# Nanobody variants against a BrnT family toxin

The target was a bacterial BrnT family toxin.

Target sequence: MIPGFEWNEEKARTNLKKHGVSFTEAATVFDDPYSLIMDDPKHSFGEARFIILGYSAVNRLLLVVHCDRGATILIVSARGATPFERRYYERGF

Starting nanobody, numbered sequentially: QVQLVESGGGLVQAGGSLRLSCAASGYTSGIYQMGWFRQAPGKEREGVAAMIYRINLPLYADSVKGRFTISRDKGKNTVYLQMDSLKPEDTATYYCAAVYVDEDYELKLQWGQGTQVTVSS

All structures and effects on binding were computed, and none was tested experimentally.

## 1. V99Y/Y105Q

V99Y/Y105Q reduced predicted binding relative to the starting design, which remained the parent. In the parent's CDR3, V99 lay against target Y88 and F93. Y105 contacted target D40, H43, I51 and V65, hydrogen-bonded to R49 and made a backbone hydrogen bond to R79. The variant could not be placed reliably on the target. Crowding at 99 or loss of the ring at 105 may have contributed.

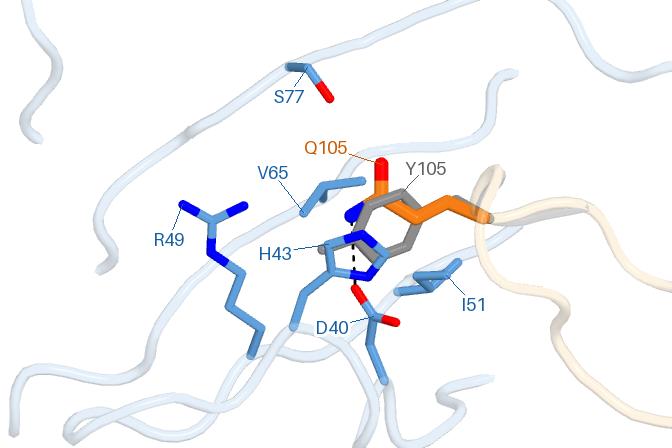
Y105Q near target D40, H43, R49, I51 and V65, with the old side chain gray, the new one orange and target residues blue. These views use one predicted model apiece and draw its polar contacts as dashes; the text counts only contacts that most of the models share.

## 2. Y32F/R54A

Predicted affinity decreased with Y32F/R54A. The parent's Y32, in CDR1, rested on target M38 and Y88, while R54, in CDR2, lay along target I37 and hydrogen-bonded to its backbone. The variant had no dependable binding model. Alanine cannot form that side-chain bond, a plausible cost, although Y32F also removed a hydroxyl.

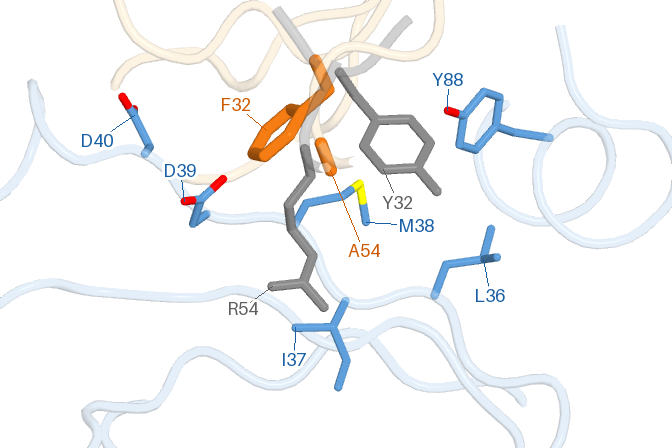
Y32F/R54A beside target I37, M38, D39 and Y88.

## 3. Y32F/L107T

Y32F/L107T was far inferior by the score. In the parent, L107 of CDR3 sat among target M38, F84, E85 and Y88, with a backbone hydrogen bond to E85, and Y32 shared the M38 and Y88 contacts. The variant's placement was uncertain. Threonine, shorter and more polar than leucine, probably filled this largely hydrophobic site poorly, but its effect was not separated from that of Y32F.

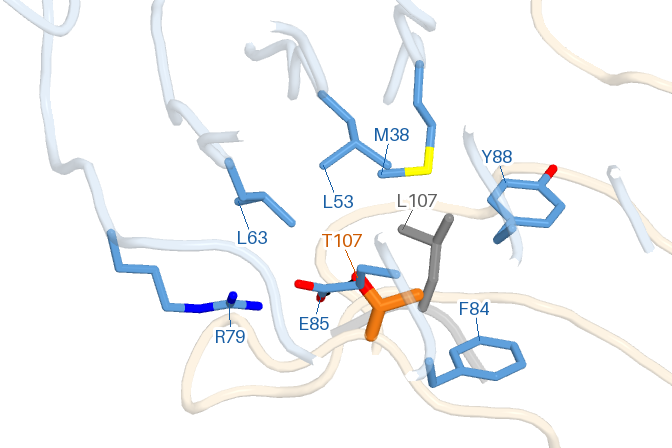
L107T among target M38, F84, E85 and Y88.

## 4. A97Y/D102Y

The CDR3 pair A97Y/D102Y sharply reduced predicted binding. The parent's A97 touched F93, the target's C-terminal residue, whereas D102 only grazed target H43. No reliable complex emerged. Because binder Q33, F37, A50, V99 and L109 also surrounded F93, a tyrosine at 97 may have taken up space that the target's ring needed.

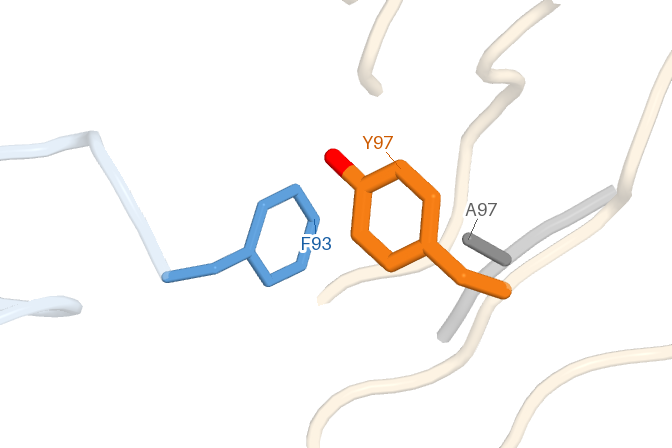
A97Y next to target F93.

## 5. S29Y/G35I

With S29Y/G35I, predicted affinity decreased, and the starting design was again retained. Both CDR1 residues had made only marginal contact, S29 with target P41 and K42, and G35 with target F93. The variant's binding mode was unresolved. Those slight contacts did not explain the result, although either larger side chain could have caused crowding.

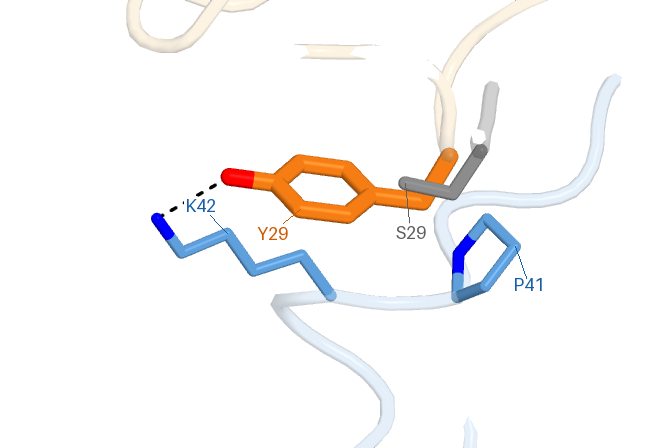
S29Y near target P41 and K42.

## 6. E103R/Y105E

E103R/Y105E greatly improved predicted binding and became the parent. In CDR3, E103 had contacted target K42 and H43, forming a salt bridge with K42, which R103 merely brushed. E105 replaced the tyrosine's hydrogen bond to target R49 with a salt bridge and exchanged the H43 contact for K42. It kept the D40, I51 and V65 contacts and the backbone bond to R79. Binder Y27 and V101 also gained contact with target P41.

The pairing with R49 and the added packing may have outweighed both the lost salt bridge and the placement of E105 near the like-charged D40. Neither mutation was tested alone.

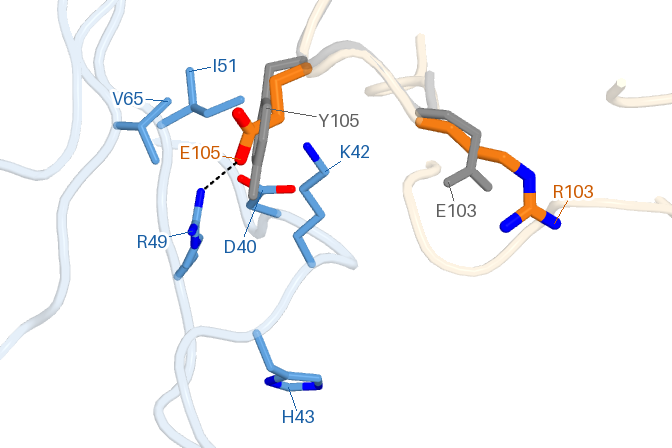
E103R/Y105E with target D40, K42, H43, R49, I51 and V65.

## 7. Y32F/V99T

Predicted affinity fell steeply with Y32F/V99T. The parent's Y32 had contacted target M38 and Y88, and V99 had contacted Y88 and F93, but the variant yielded no trustworthy complex. Threonine resembles valine in shape yet would put a hydroxyl against two aromatic rings. Y32F had now appeared in three inferior variants, always with another mutation, so its own cost remained uncertain.

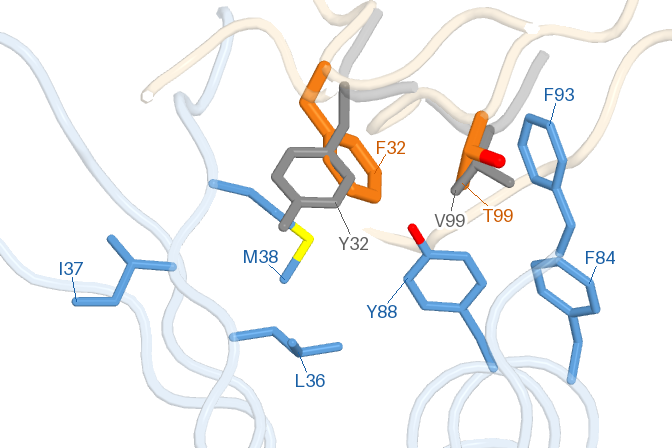
Y32F/V99T near target M38, Y88 and F93.

## 8. S29A/Q33N

S29A/Q33N, both in CDR1, was markedly inferior by the score. Local contacts changed little: A29 skimmed target P41 as serine had, and N33 retained the glutamine's hydrogen bond to target Y88 and its packing against F93. Elsewhere, binder R54 lost a salt bridge that it made with target D39 in the parent. The shorter side chain at 33 may have shifted the binder, but the contacts explained so large a decline only in part.

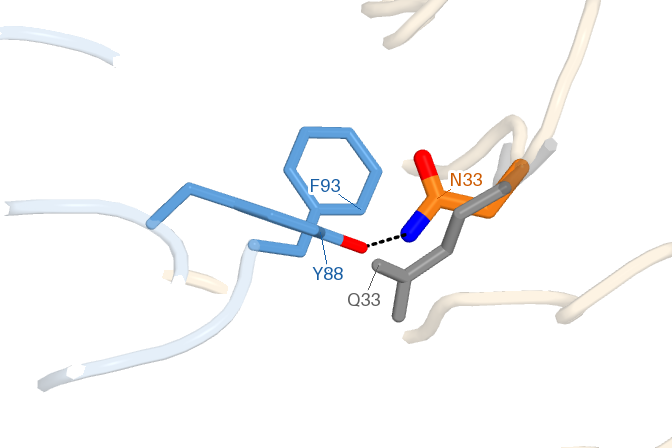
Q33N beside target Y88 and F93.

## 9. Y27I/L107M

Y27I/L107M lowered predicted affinity. In CDR1, Y27 had rested against target P41, whereas I27 made no persistent contact. M107 preserved the leucine's contacts with target M38, F84, E85 and Y88, including the backbone bond, and binder V99 gained contact with F84. Loss of the P41 contact was the most visible cost, although flexible methionine may also have fitted less well than leucine.

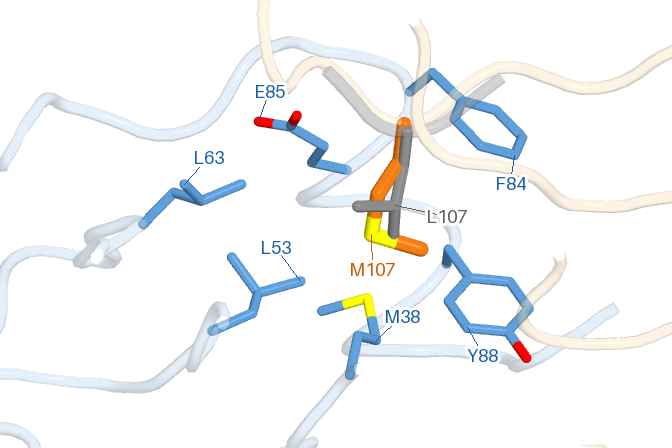
L107M among target M38, F84, E85 and Y88.

## 10. S29M/G30R

Predicted binding was strongly reduced by S29M/G30R. The two small CDR1 residues had only just reached target P41, and the variant had no well-defined position on the target. Two long side chains may have crowded this edge of the interface, or replacing glycine may have altered the binder's loop.

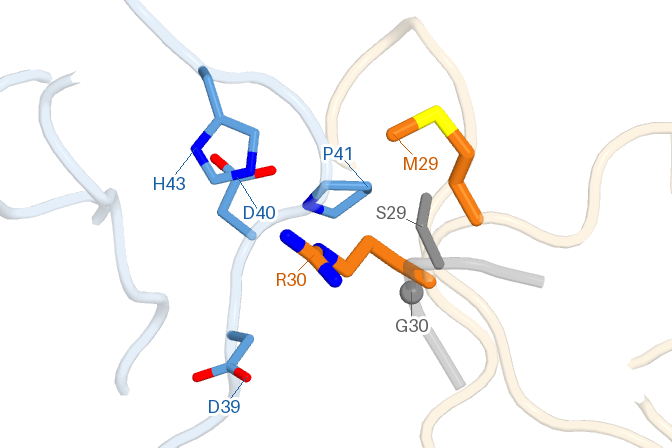
S29M/G30R near target D39, D40, P41 and H43.

## 11. G35D/L107S

G35D/L107S caused a large decrease in predicted affinity, and the parent stayed unchanged. G35 had lain at the margin of target F93, while L107 had filled the site formed by target M38, F84, E85 and Y88. The variant could not be modeled in place with confidence. As with threonine, serine at 107 would supply less hydrophobic surface, and a charge near the F93 ring may have added a penalty.

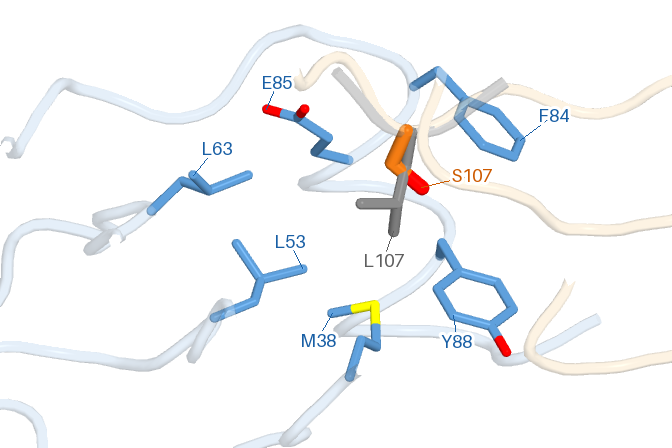
L107S near target M38, F84, E85 and Y88, with the variant superimposed on the parent's pose.

## 12. Q33E/E105H

Predicted affinity increased with Q33E/E105H, which was carried forward as the parent. E33 kept the hydrogen bond to target Y88 and the contact with F93. H105 gave up the salt bridge to target R49 but hydrogen-bonded to D40, where glutamate had faced a like charge. It contacted H43 in place of K42 and retained I51, V65 and the backbone bond to R79. Binder Y27 moved from target P41 to K42, V99 gained F84, and V101 lost P41.

Replacing repulsion at D40 with a hydrogen bond was a plausible source of the gain, although a contribution from Q33E could not be excluded.

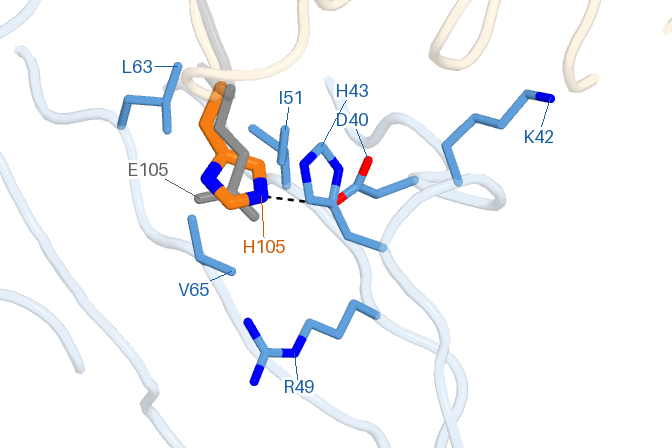
E105H with target D40, K42, H43, R49, I51 and V65.

## 13. Y27M/S29R

Y27M/S29R left predicted binding essentially unchanged and was not adopted. M27 contacted target P41, whereas Y27 had contacted K42. S29 had lightly touched target D40 and K42, and R29 touched P41 just as lightly. This edge of CDR1 apparently could exchange one peripheral contact for another, so bulk at 29 was not always harmful.

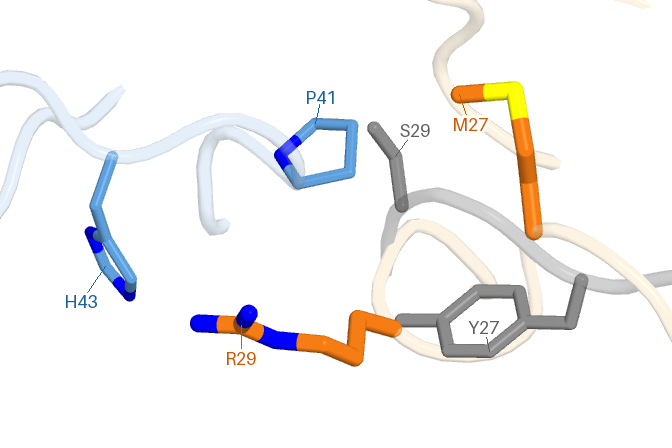
Y27M/S29R near target P41 and H43, with the parent superimposed on the variant's pose.

## 14. M34F/A97M

M34F/A97M was inferior to the parent by the score. In CDR1, the slight contact of M34 with target F93 disappeared, and M97 only grazed target R91 instead of packing against F93. Binder E33, F37 and V99 also lost F93, which now met binder L59, while E33 gained a salt bridge to R91. Together with the A97Y variant, this suggested that a large residue at 97 displaced F93 from its pocket, although neither substitution was isolated.

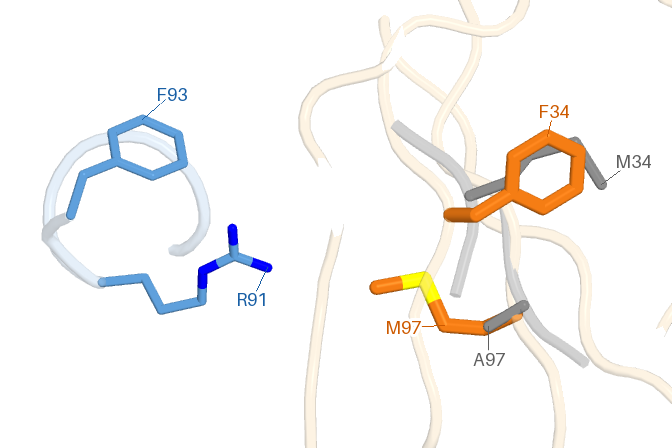
M34F/A97M near target R91 and F93.

## 15. Y32S/L109F

Predicted binding was reduced for Y32S/L109F. S32 still touched target M38 but no longer reached Y88. In CDR3, F109 kept the leucine's contact with target F84 but lost F93. Binder E33 and F37 lost F93 as well, and Y27 lost target K42. New contacts of binder L59 with F93 and E33 with R91 repeated the preceding variant's pattern, again suggesting that displacing F93 cost more than a salt bridge recovered.

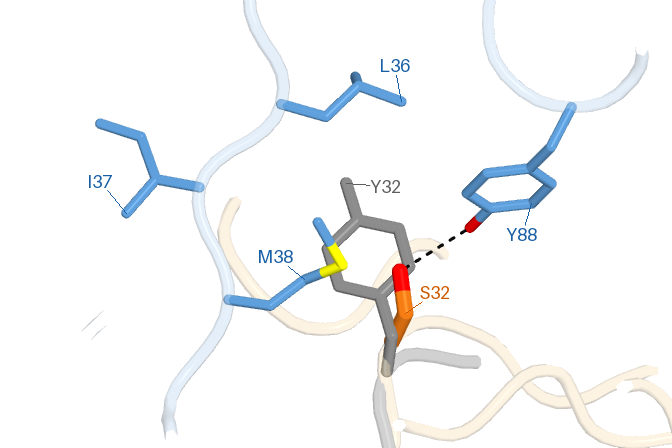
Y32S beside target I37, M38 and Y88.

## 16. Y53F/P58E

Y53F/P58E improved predicted binding and replaced the parent. Neither CDR2 position made sustained contact with the target before or after mutation, so the contacts did not explain the gain. An indirect effect on the loop carrying binder R54 was possible but unproven.

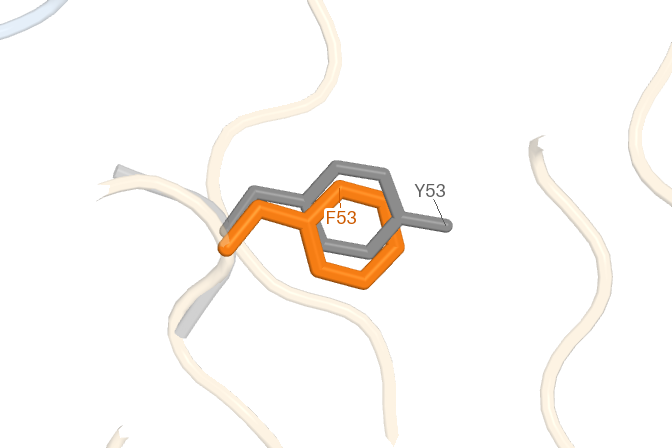
Y53F, with no target residue close enough to be drawn.

## 17. R103E/K108Q

With R103E/K108Q, predicted affinity was about the same, and the parent was kept. R103 had made glancing contact with target H43, whereas E103 packed against K42 and restored the original salt bridge. At CDR3 position 108, lysine and glutamine both scarcely reached target F84. The recovered salt bridge brought no net benefit, perhaps because exposed charge pairs compete with water.

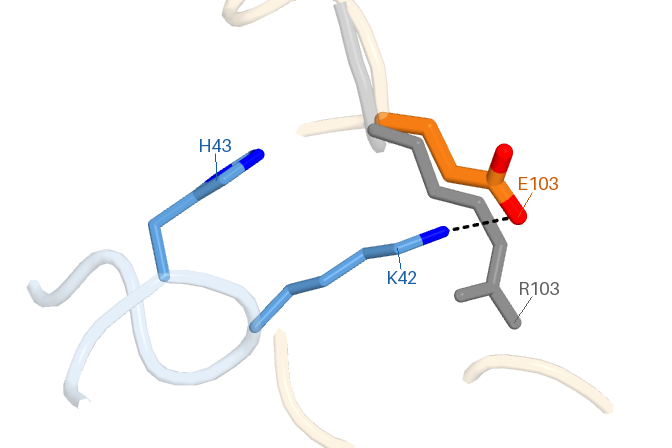
R103E beside target K42 and H43.

## Final design and target preferences

The best design was variant 16, which carried Q33E/Y53F/P58E/E103R/Y105H. Its predicted binding was greatly improved over the starting design, and its interface was modeled with confidence.

Final sequence: QVQLVESGGGLVQAGGSLRLSCAASGYTSGIYEMGWFRQAPGKEREGVAAMIFRINLELYADSVKGRFTISRDKGKNTVYLQMDSLKPEDTATYYCAAVYVDRDHELKLQWGQGTQVTVSS

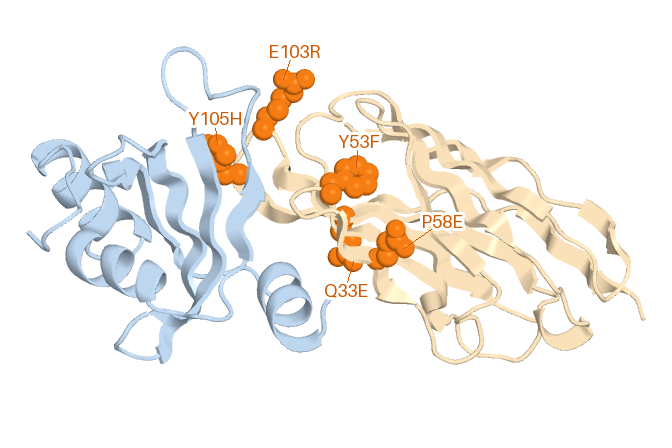
The final complex, with the target pale blue, the binder pale orange and side chains that differ from the start shown as orange spheres.

The predictions favored a hydrophobic core against target M38, F84, Y88 and F93, though paired mutations made each positional preference an inference. Binder L107 and Y32 covered M38 and Y88, while V101 contacted M38 and I51. Target F93 was best accommodated by a small A97 alongside F37, A50, V99 and L109. Glutamine or glutamate at 33 also contacted F93 while hydrogen-bonding to Y88.

Among the polar contacts, the models favored histidine at binder position 105, which bonded to target D40 while packing against I51 and V65. They also favored keeping R54 against target I37 and D39. Binder positions 27, 29 and 103 appeared more tolerant, and F53/E58 helped without direct contact.

The predictions argued against small polar residues at 107, threonine or tyrosine at 99, asparagine at 33, replacement of Y32 and added bulk around target F93, particularly at 97. Preserving the packing of the core appeared to matter more than adding salt bridges at its edge.